Q: The site on this target, a DUF4232 domain-containing protein from Luteibacter, is mostly loops rich in proline, alanine and glycine, beside strands bearing hydrophobic side chains and arginines. How can a helical minibinder grip a surface that mixes small nonpolar patches, exposed backbone and positive charge?

The target sequence is: MPAFTPAVPPCSADMIALVADASDGDFNGMSHGGTYLVLTNKSGKACIVAGLPAVTMKDAKGAVLPVARKAPVGMHPGPAIVPVRIEPGASARLSLRWVSGEVFDQSRCLDPARVELRFGNQVLGAPLNAHLCGEAGKSIDIDQSPLTTAQK

The starting binder is: NLLLRLFIKFIYLQQQKGPKKIEEAYQVLQQMQQELERQMREARRSRSGRSGGGLSEEQLEALLEMVNVKIVMYAQELELMKEARERKEAKEQQ

Computed backbone of the complex, before any changes:
Amino acid sequence: MPAFTPAVPPCSADMIALVADASDGDFNGMSHGGTYLVLTNKSGKACIVAGLPAVTMKDAKGAVLPVARKAPVGMHPGPAIVPVRIEPGASARLSLRWVSGEVFDQSRCLDPARVELRFGNQVLGAPLNAHLCGEAGKSIDIDQSPLTTAQK
Amino acid sequence: NLLLRLFIKFIYLQQQKGPKKIEEAYQVLQQMQQELERQMREARRSRSGRSGGGLSEEQLEALLEMVNVKIVMYAQELELMKEARERKEAKEQQ
């Protein structure tokens, strides 16, 4: 007793709290910025979540900004894309990185107010203070790392 | 039985390539999840502790875990394929 382990379900949005954590500027460099996105399982049961959830950034009015992640390099197919199990009260995180300065021939910069993660039919959102730049007329690129746990 | 047919169909689709086959496999996984949950409820109400298909709660939980993992993986793959298509379309317009 018990004779078996209950199945671990996919995470739903009501099980997870999302926070953008720039770690007091740890990402800042010459013309670069970034943030951690930290997912904390606030429910009483473990769940599994996509290892590379999709990202959307929005302005203060809720309009979707022209931001797109770069194609994942070396991740498909591979173990780095496997789902992540988050125990109750535990966290997993990923990083986002971007260019934050006007280093292009014609630069366009954006100031998102919100970031959203999407996995399956679930969406999580959090406030974000960021300054992203890219070539005018194109979507601004971001680099997204796979989700990892802090279980060690 | 329905669950066995779904498992066989999923294994067949895993051998195939292409976005339509991945989407179809995802749909089969969702059907497998629904059927496993149905059989779980049946087993819990049964005096034998088994579904009409003969599976115990323990067996059903193990299968459901496996299906849940596959559902998450295939949902992510479909999203990545959508993004790759959007990148290709954006480059063609430049």
């Amino acid at each position: 007793m018990p004779a078996f382990t209950p199945a671990v379900p996919p995470c739903s949005a009501d099980m997870i709290a999302l926070v953008a954590d720039a770690s007091d500027g740890d990402f800042n460099g010459m013309s670069h910025g970034g943030t951690y996105l930290v997912l904390t399982n606030k429910s009483g049961k473990a769940c599994i979540v996509a290892g590379l959830p999709a990202v959307t950034m929005k302005d203060a009015k809720g309009a979707v900004l022209p931001v797109a992640r770069k194609a994942p390099v070396g991740m498909h197919p591979g173990p780095a894309i496997v789902p992540v199990r988050i125990e109750p009260g535990a966290s997993a995180r990923l990083s986002l990185r971007w260019v934050s300065g006007e280093v292009f021939d014609q630069s366009r910069c954006l100031d998102p107010a919100r970031v959203e993660l999407r996995f399956g039919n679930q969406v999580l959102g959090a406030p974000l203070n960021a300054h992203l730049c890219g070539e005018a007329g194109k979507s601004i690129d971001i680099d997204q790392s796979p989700l990892t746990t802090a279980q060690k | 039985n329905l669950l066995l047919r779904l498992f066989i169909k999923f294994i067949y689709l895993q051998q195939q390539k292409g976005p339509k086959k991945i989407e179809e496999a995802y749909q089969v996984l969702q059907q497998m999840q629904q059927e496993l949950e149905r059989q779980m409820r049946e087993a819990r109400r049964s005096r034998s502790g088994r579904s009409g298909g003969g599976l115990s709660e323990e067996q059903l939980e193990a299968l459901l875990e496996m299906v849940n993992v596959k559902i998450v993986m295939y949902a992510q793959e479909l999203e990545l394929m959508k993004e790759a298509r959007e990148r290709k379309e954006a480059k063609e317009q430049q």

A: Such surfaces generally call for close packing, hydrogen bonds and complementary charges. This binder approaches with its third helix. All structures and binding effects here are computed, and none of these binders has been made or tested.

Q: Taking the best design so far as the parent each time, what does E65N do?

A: Predicted affinity is higher, so this mutant becomes the parent. On the third helix, asparagine keeps the glutamate's hydrogen bond to the backbone of target V8 and its packing on A7. It stops packing on V8, and binder E57 leaves target F4. A shorter, neutral side chain may suit this uncharged loop, though the lost contacts do not explain the gain.

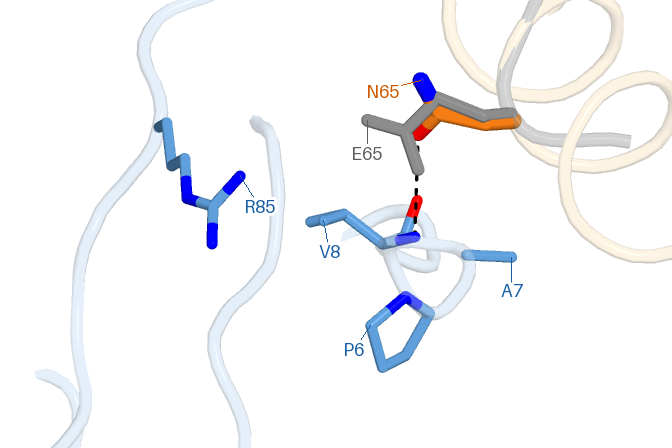
E65N near target P6, A7, V8 and R85, with the old side chain gray, the new one orange and target residues blue. Throughout, dashed lines are the polar contacts of just the one model drawn; only those that persist from model to model count as bonds in the text.

Q: What about A75K?

A: It ranks far lower, and the model cannot place it reliably on the target. The parent's alanine, on the third helix, only grazes target G120. There is probably too little room for a long, charged lysine.

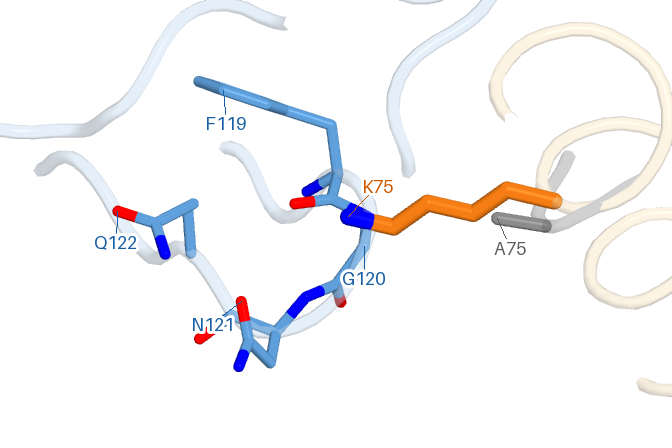
A75K laid onto the parent's pose, near target F119, G120, N121 and Q122.

Q: How does E61T+L78I fare?

A: It outperforms the parent in silico, and both mutations carry forward. E61 packs on target F4 and P6 and hydrogen-bonds to the A7 backbone, whereas threonine simply packs on A7. Position 78, on the same helix, has no lasting target contact with either side chain. Binder Q76 gains a hydrogen bond to the backbone of target I81, which may help, but neither mutation can be credited separately.

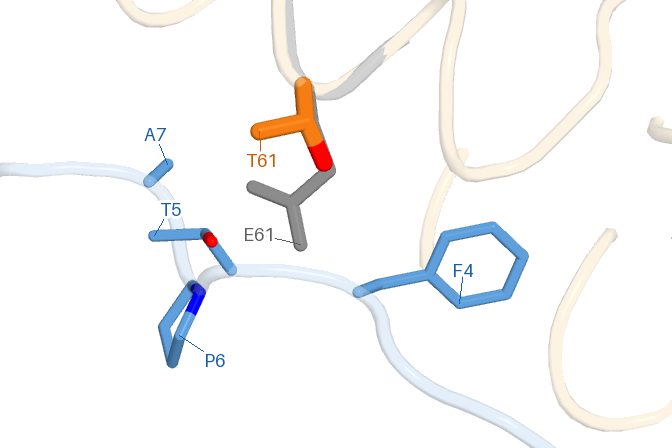
E61T beside target F4, T5, P6 and A7.

Q: And E79R?

A: Predicted affinity drops. E79, on the third helix, packs on target A54 and forms a salt bridge with R118. Arginine packs on target P53 and A54 and hydrogen-bonds to the L52 backbone, but the bridge is gone, as is binder N65's packing on target A7. The new contacts apparently cannot make up for the lost charge pairing.

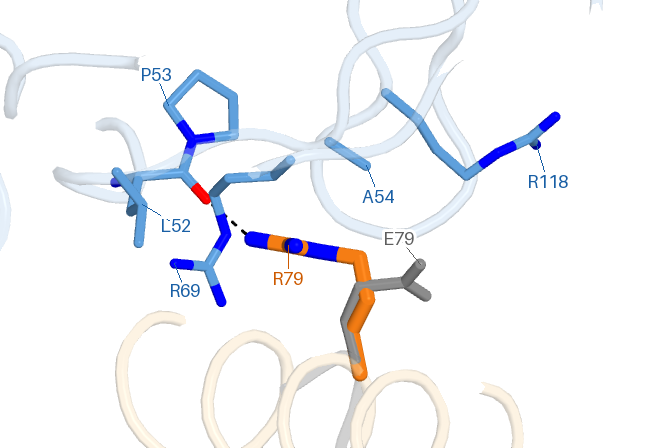
E79R among target L52, P53, A54, R69 and R118.

Q: What happens with V69T+A75L+L80M?

A: This mutant is far less likely to bind, by the model, and has no dependable pose. In the parent, V69 packs on target I48 and P83, A75 skims G120, and L80 lightly brushes target R69 and P72. Threonine brings a hydroxyl to a nonpolar patch, and leucine may crowd G120, but the blame cannot be divided among the three.

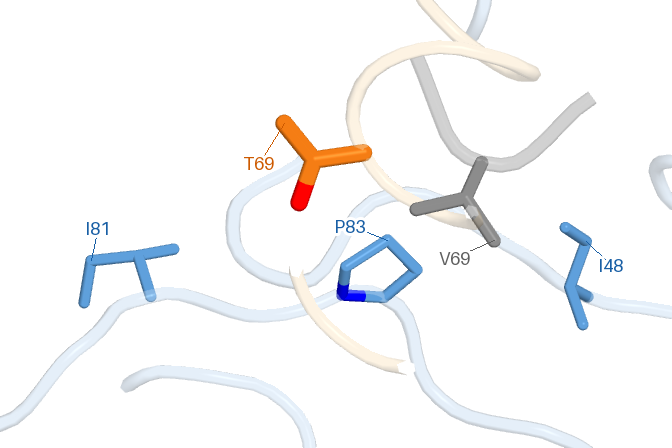
V69T with target I48, I81 and P83.

Q: What does E79K+L80K+R87Q give?

A: It underperforms badly in silico, with no trustworthy placement. The mutations remove the acid paired with target R118, add lysines near the target's arginines, and replace the binder arginine that packs on target A71. Charge repulsion is a plausible cause, though no single change is isolated.

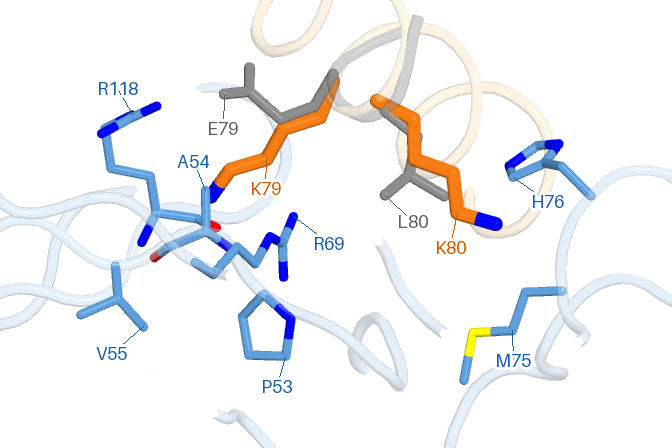
E79K+L80K laid onto the parent's pose, near target P53, A54, V55, R69, M75, H76 and R118.

Q: How does N65S compare?

A: It ranks lower. Serine keeps the hydrogen bond to the target V8 backbone but loses the packing on A7. Binder T61 picks up target P6, while binder Q76 loses its bond to the I81 backbone. Serine may be too small to both hydrogen-bond and pack here.

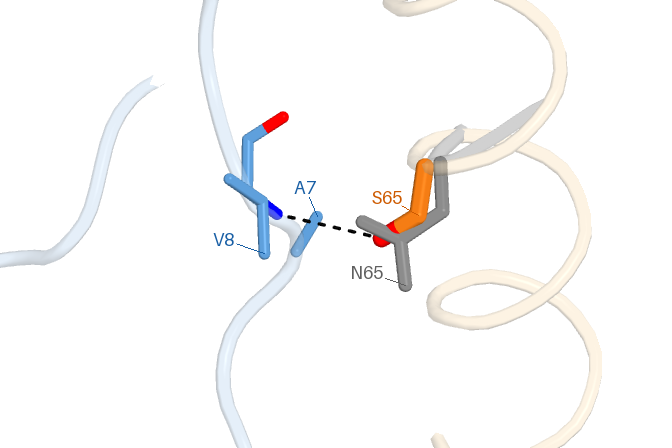
N65S beside target A7 and V8.

Q: What about E83Q?

A: Predicted affinity is much lower, and no convincing complex emerges. In the parent, E83 on the third helix forms a salt bridge with target R69. Glutamine has nearly the same shape and can still hydrogen-bond, so the negative charge appears to be what matters.

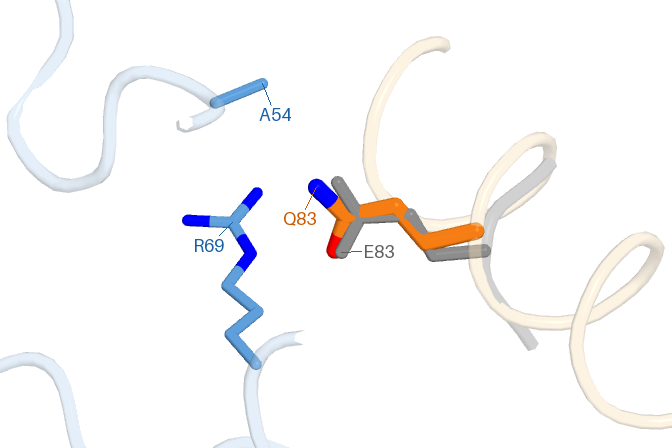
E83Q laid onto the parent's pose, near target A54 and R69.

Q: And N68Q+R87M?

A: The pair ranks far below the parent, leaving the binder's position uncertain. N68 hydrogen-bonds to the target V8 backbone and packs on P10, while R87 rests on target A71. Glutamine's extra carbon could misplace the amide, and methionine removes a charge, but either mutation might be responsible.

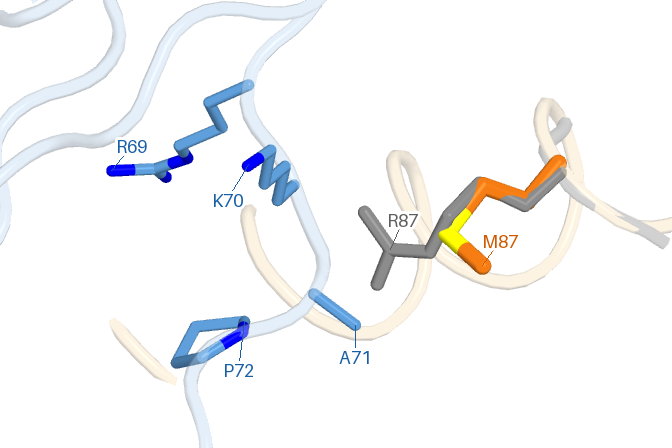
R87M laid onto the parent's pose, near target R69, K70, A71 and P72.

Q: What does E83R do?

A: By the model, binding becomes far less likely, and no reliable pose is found. The acid that pairs with target R69 gives way to a like charge. Since neutral glutamine also fares badly, losing the salt bridge may be enough to explain this, even without repulsion.

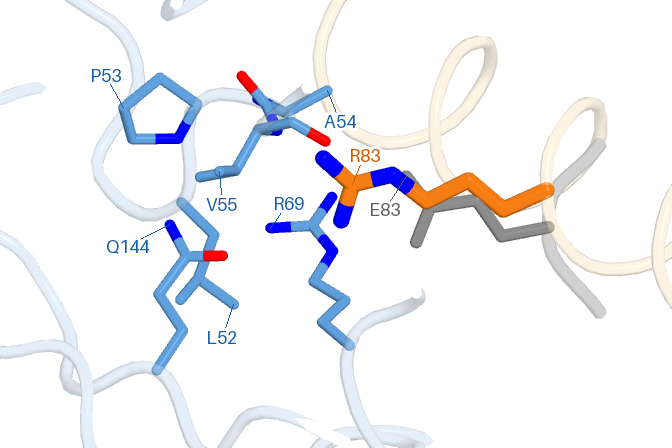
E83R laid onto the parent's pose, near target L52, P53, A54, V55, R69 and Q144.

Q: How about N65Q+E79A?

A: It underperforms by a wide margin in silico, and the binder shifts on the target. Q65 keeps the A7 packing and the V8 backbone bond, and adds packing on V8. A79 loses the bridge to target R118 and hardly reaches A54. Binder T61 gains target P6, while binder V69 leaves target I48. The missing bridge is a likely contributor, but the longer amide may also count.

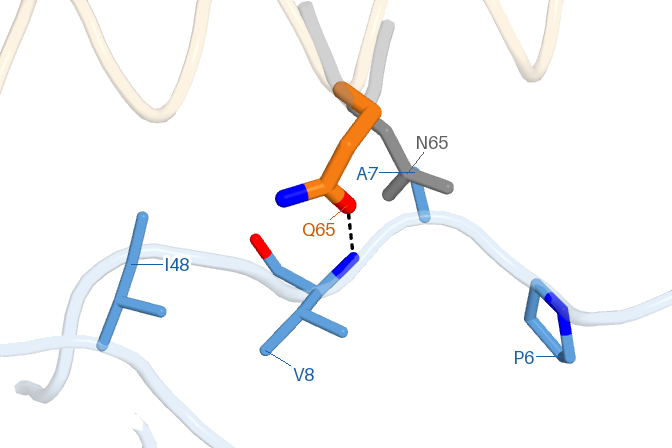
N65Q with target P6, A7, V8 and I48.

Q: What is the result of E79Q+E83I?

A: Predicted affinity falls sharply, with no credible docked arrangement. Neither new side chain can form the parent's salt bridges to target R118 and R69. That fits the single mutants at both positions, although the share of each is unknown here.

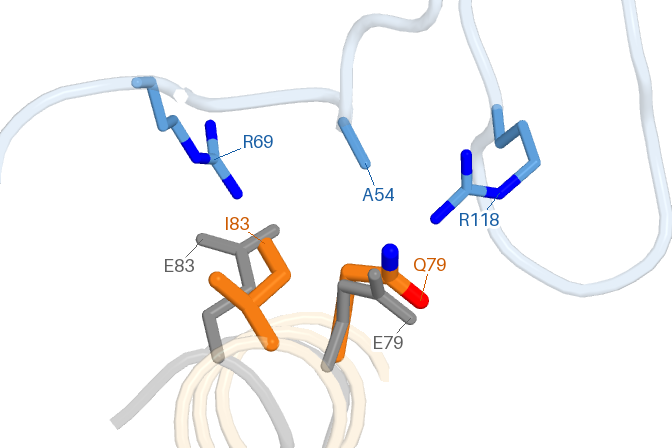
E79Q+E83I laid onto the parent's pose, near target A54, R69 and R118.

Q: What about Q14A+V69I+A90E?

A: It ranks higher and becomes the parent. Position 14, on the first helix, has no steady contact before or after. Binder I69 keeps valine's packing on target P83 but loses I48. Where A90 has no regular partner, E90 hydrogen-bonds to the backbone of target S139, and binder E83 now also packs on target R69. Extending the interface along the third helix may help, but the three mutations share the result.

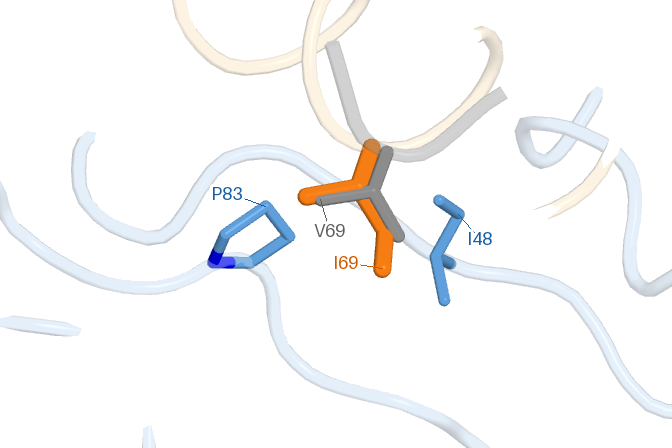
V69I beside target I48 and P83.

Q: And Q27K?

A: Predicted affinity is essentially unchanged, so the parent stays. Neither side chain at this second-helix position keeps contact with the target, which probably explains the indifference.

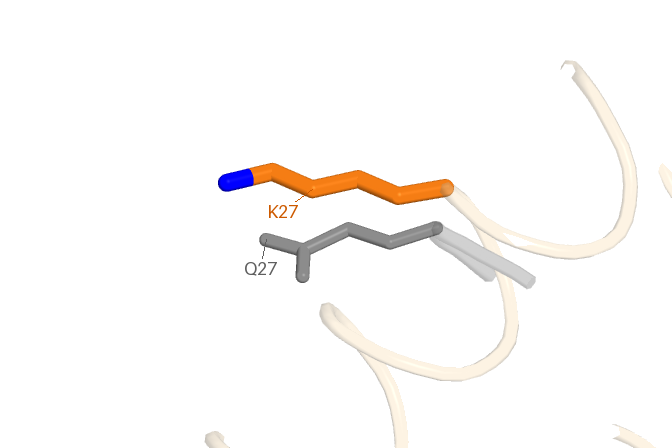
Q27K, with no target residue close enough to be drawn.

Q: How does N68L+M73L+L80Y fare?

A: It is much less likely to bind, by the model, which finds no secure pose. Leucine at 68 cannot make asparagine's hydrogen bond to the target V8 backbone. The other mutations reshape M73, which packs on target P83, and enlarge L80, which now packs on P72. Lost bonding or poor fit could each be the cause.

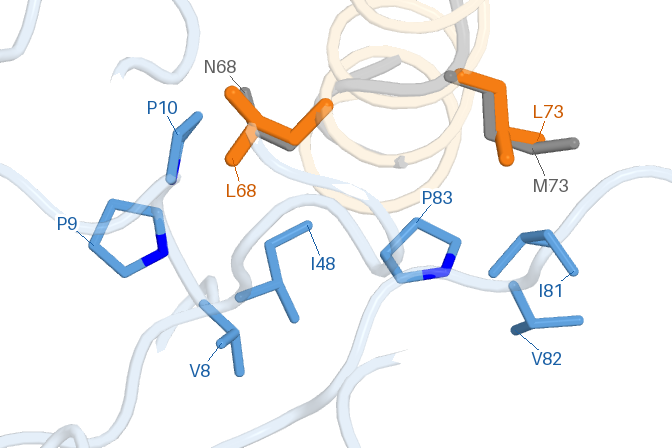
N68L+M73L laid onto the parent's pose, near target V8, P9, P10, I48, I81, V82 and P83.

Q: What does Q33R+E92Q do?

A: It underperforms in silico. Q33, on the second helix, just brushes target P10, and arginine makes no lasting contact. Position 92, late in the third helix, has none in either form. These contacts offer little explanation for the drop.

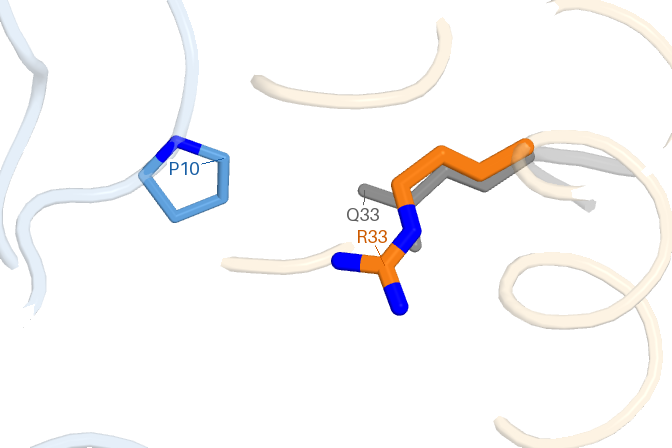
Q33R near target P10.

Q: And E58V+Q94K?

A: It ranks about level with the parent and is not kept. The faint touch of E58 on target F4 disappears, as does the packing of terminal Q94 on target K138, while binder E90 gains a hydrogen bond to target S139. These peripheral changes may be minor or may cancel.

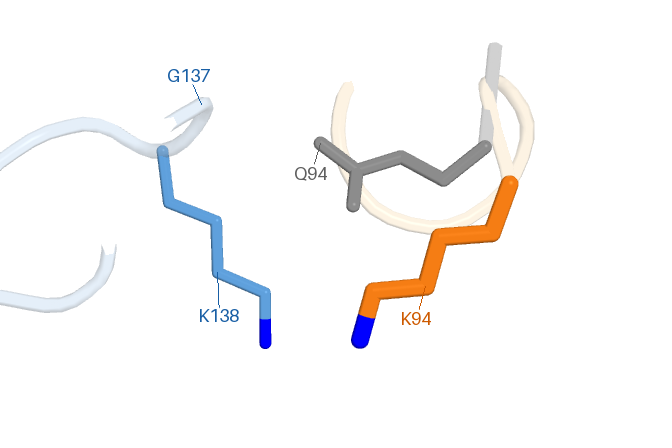
Q94K near target G137 and K138.

Q: Which design is best overall?

A: The one carrying Q14A+E61T+E65N+V69I+L78I+A90E. It ranks far higher than the start, and its predicted interface is confident.

Its sequence is: NLLLRLFIKFIYLAQQKGPKKIEEAYQVLQQMQQELERQMREARRSRSGRSGGGLSEEQLTALLNMVNIKIVMYAQEIELMKEARERKEEKEQQ

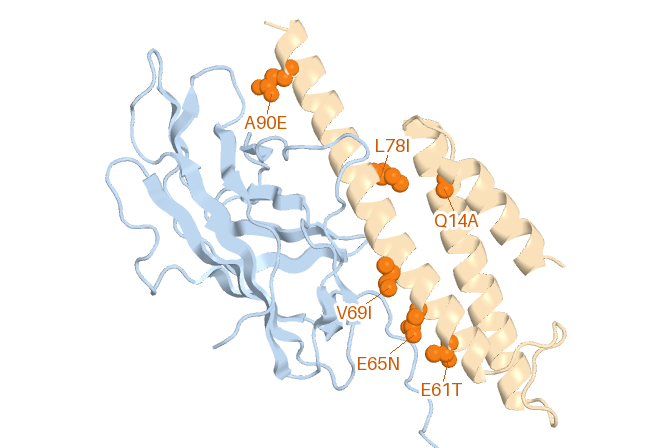
The final complex, with the target pale blue, the binder pale orange and side chains that differ from the start as orange spheres.

Q: What does this target want from a binder?

A: The predictions favor one long helix with acids facing the target's arginines: E83 for R69, most clearly, and E79 for R118. Along the target's A7 to P10 loop, they favor asparagine at 65, with binder N68 also bonding to the backbone and T61 and L64 packing on A7.

In the middle, nonpolar binder residues I69, V72 and M73 cover target P83, with V72 also reaching P10, I48, V49 and A50, and Q76 bonds to the G51 and L52 backbone. Farther along, binder L80 packs on target P72, while R87 and E90 bond to the backbone at R69 and S139. These roles rest on modelled contacts or combined mutations, so they are less certain.

The predictions argue against removing or reversing the charge at binder positions 79 and 83, shrinking 65 to serine, or putting a large side chain at 75, where target G120 seems to leave little space.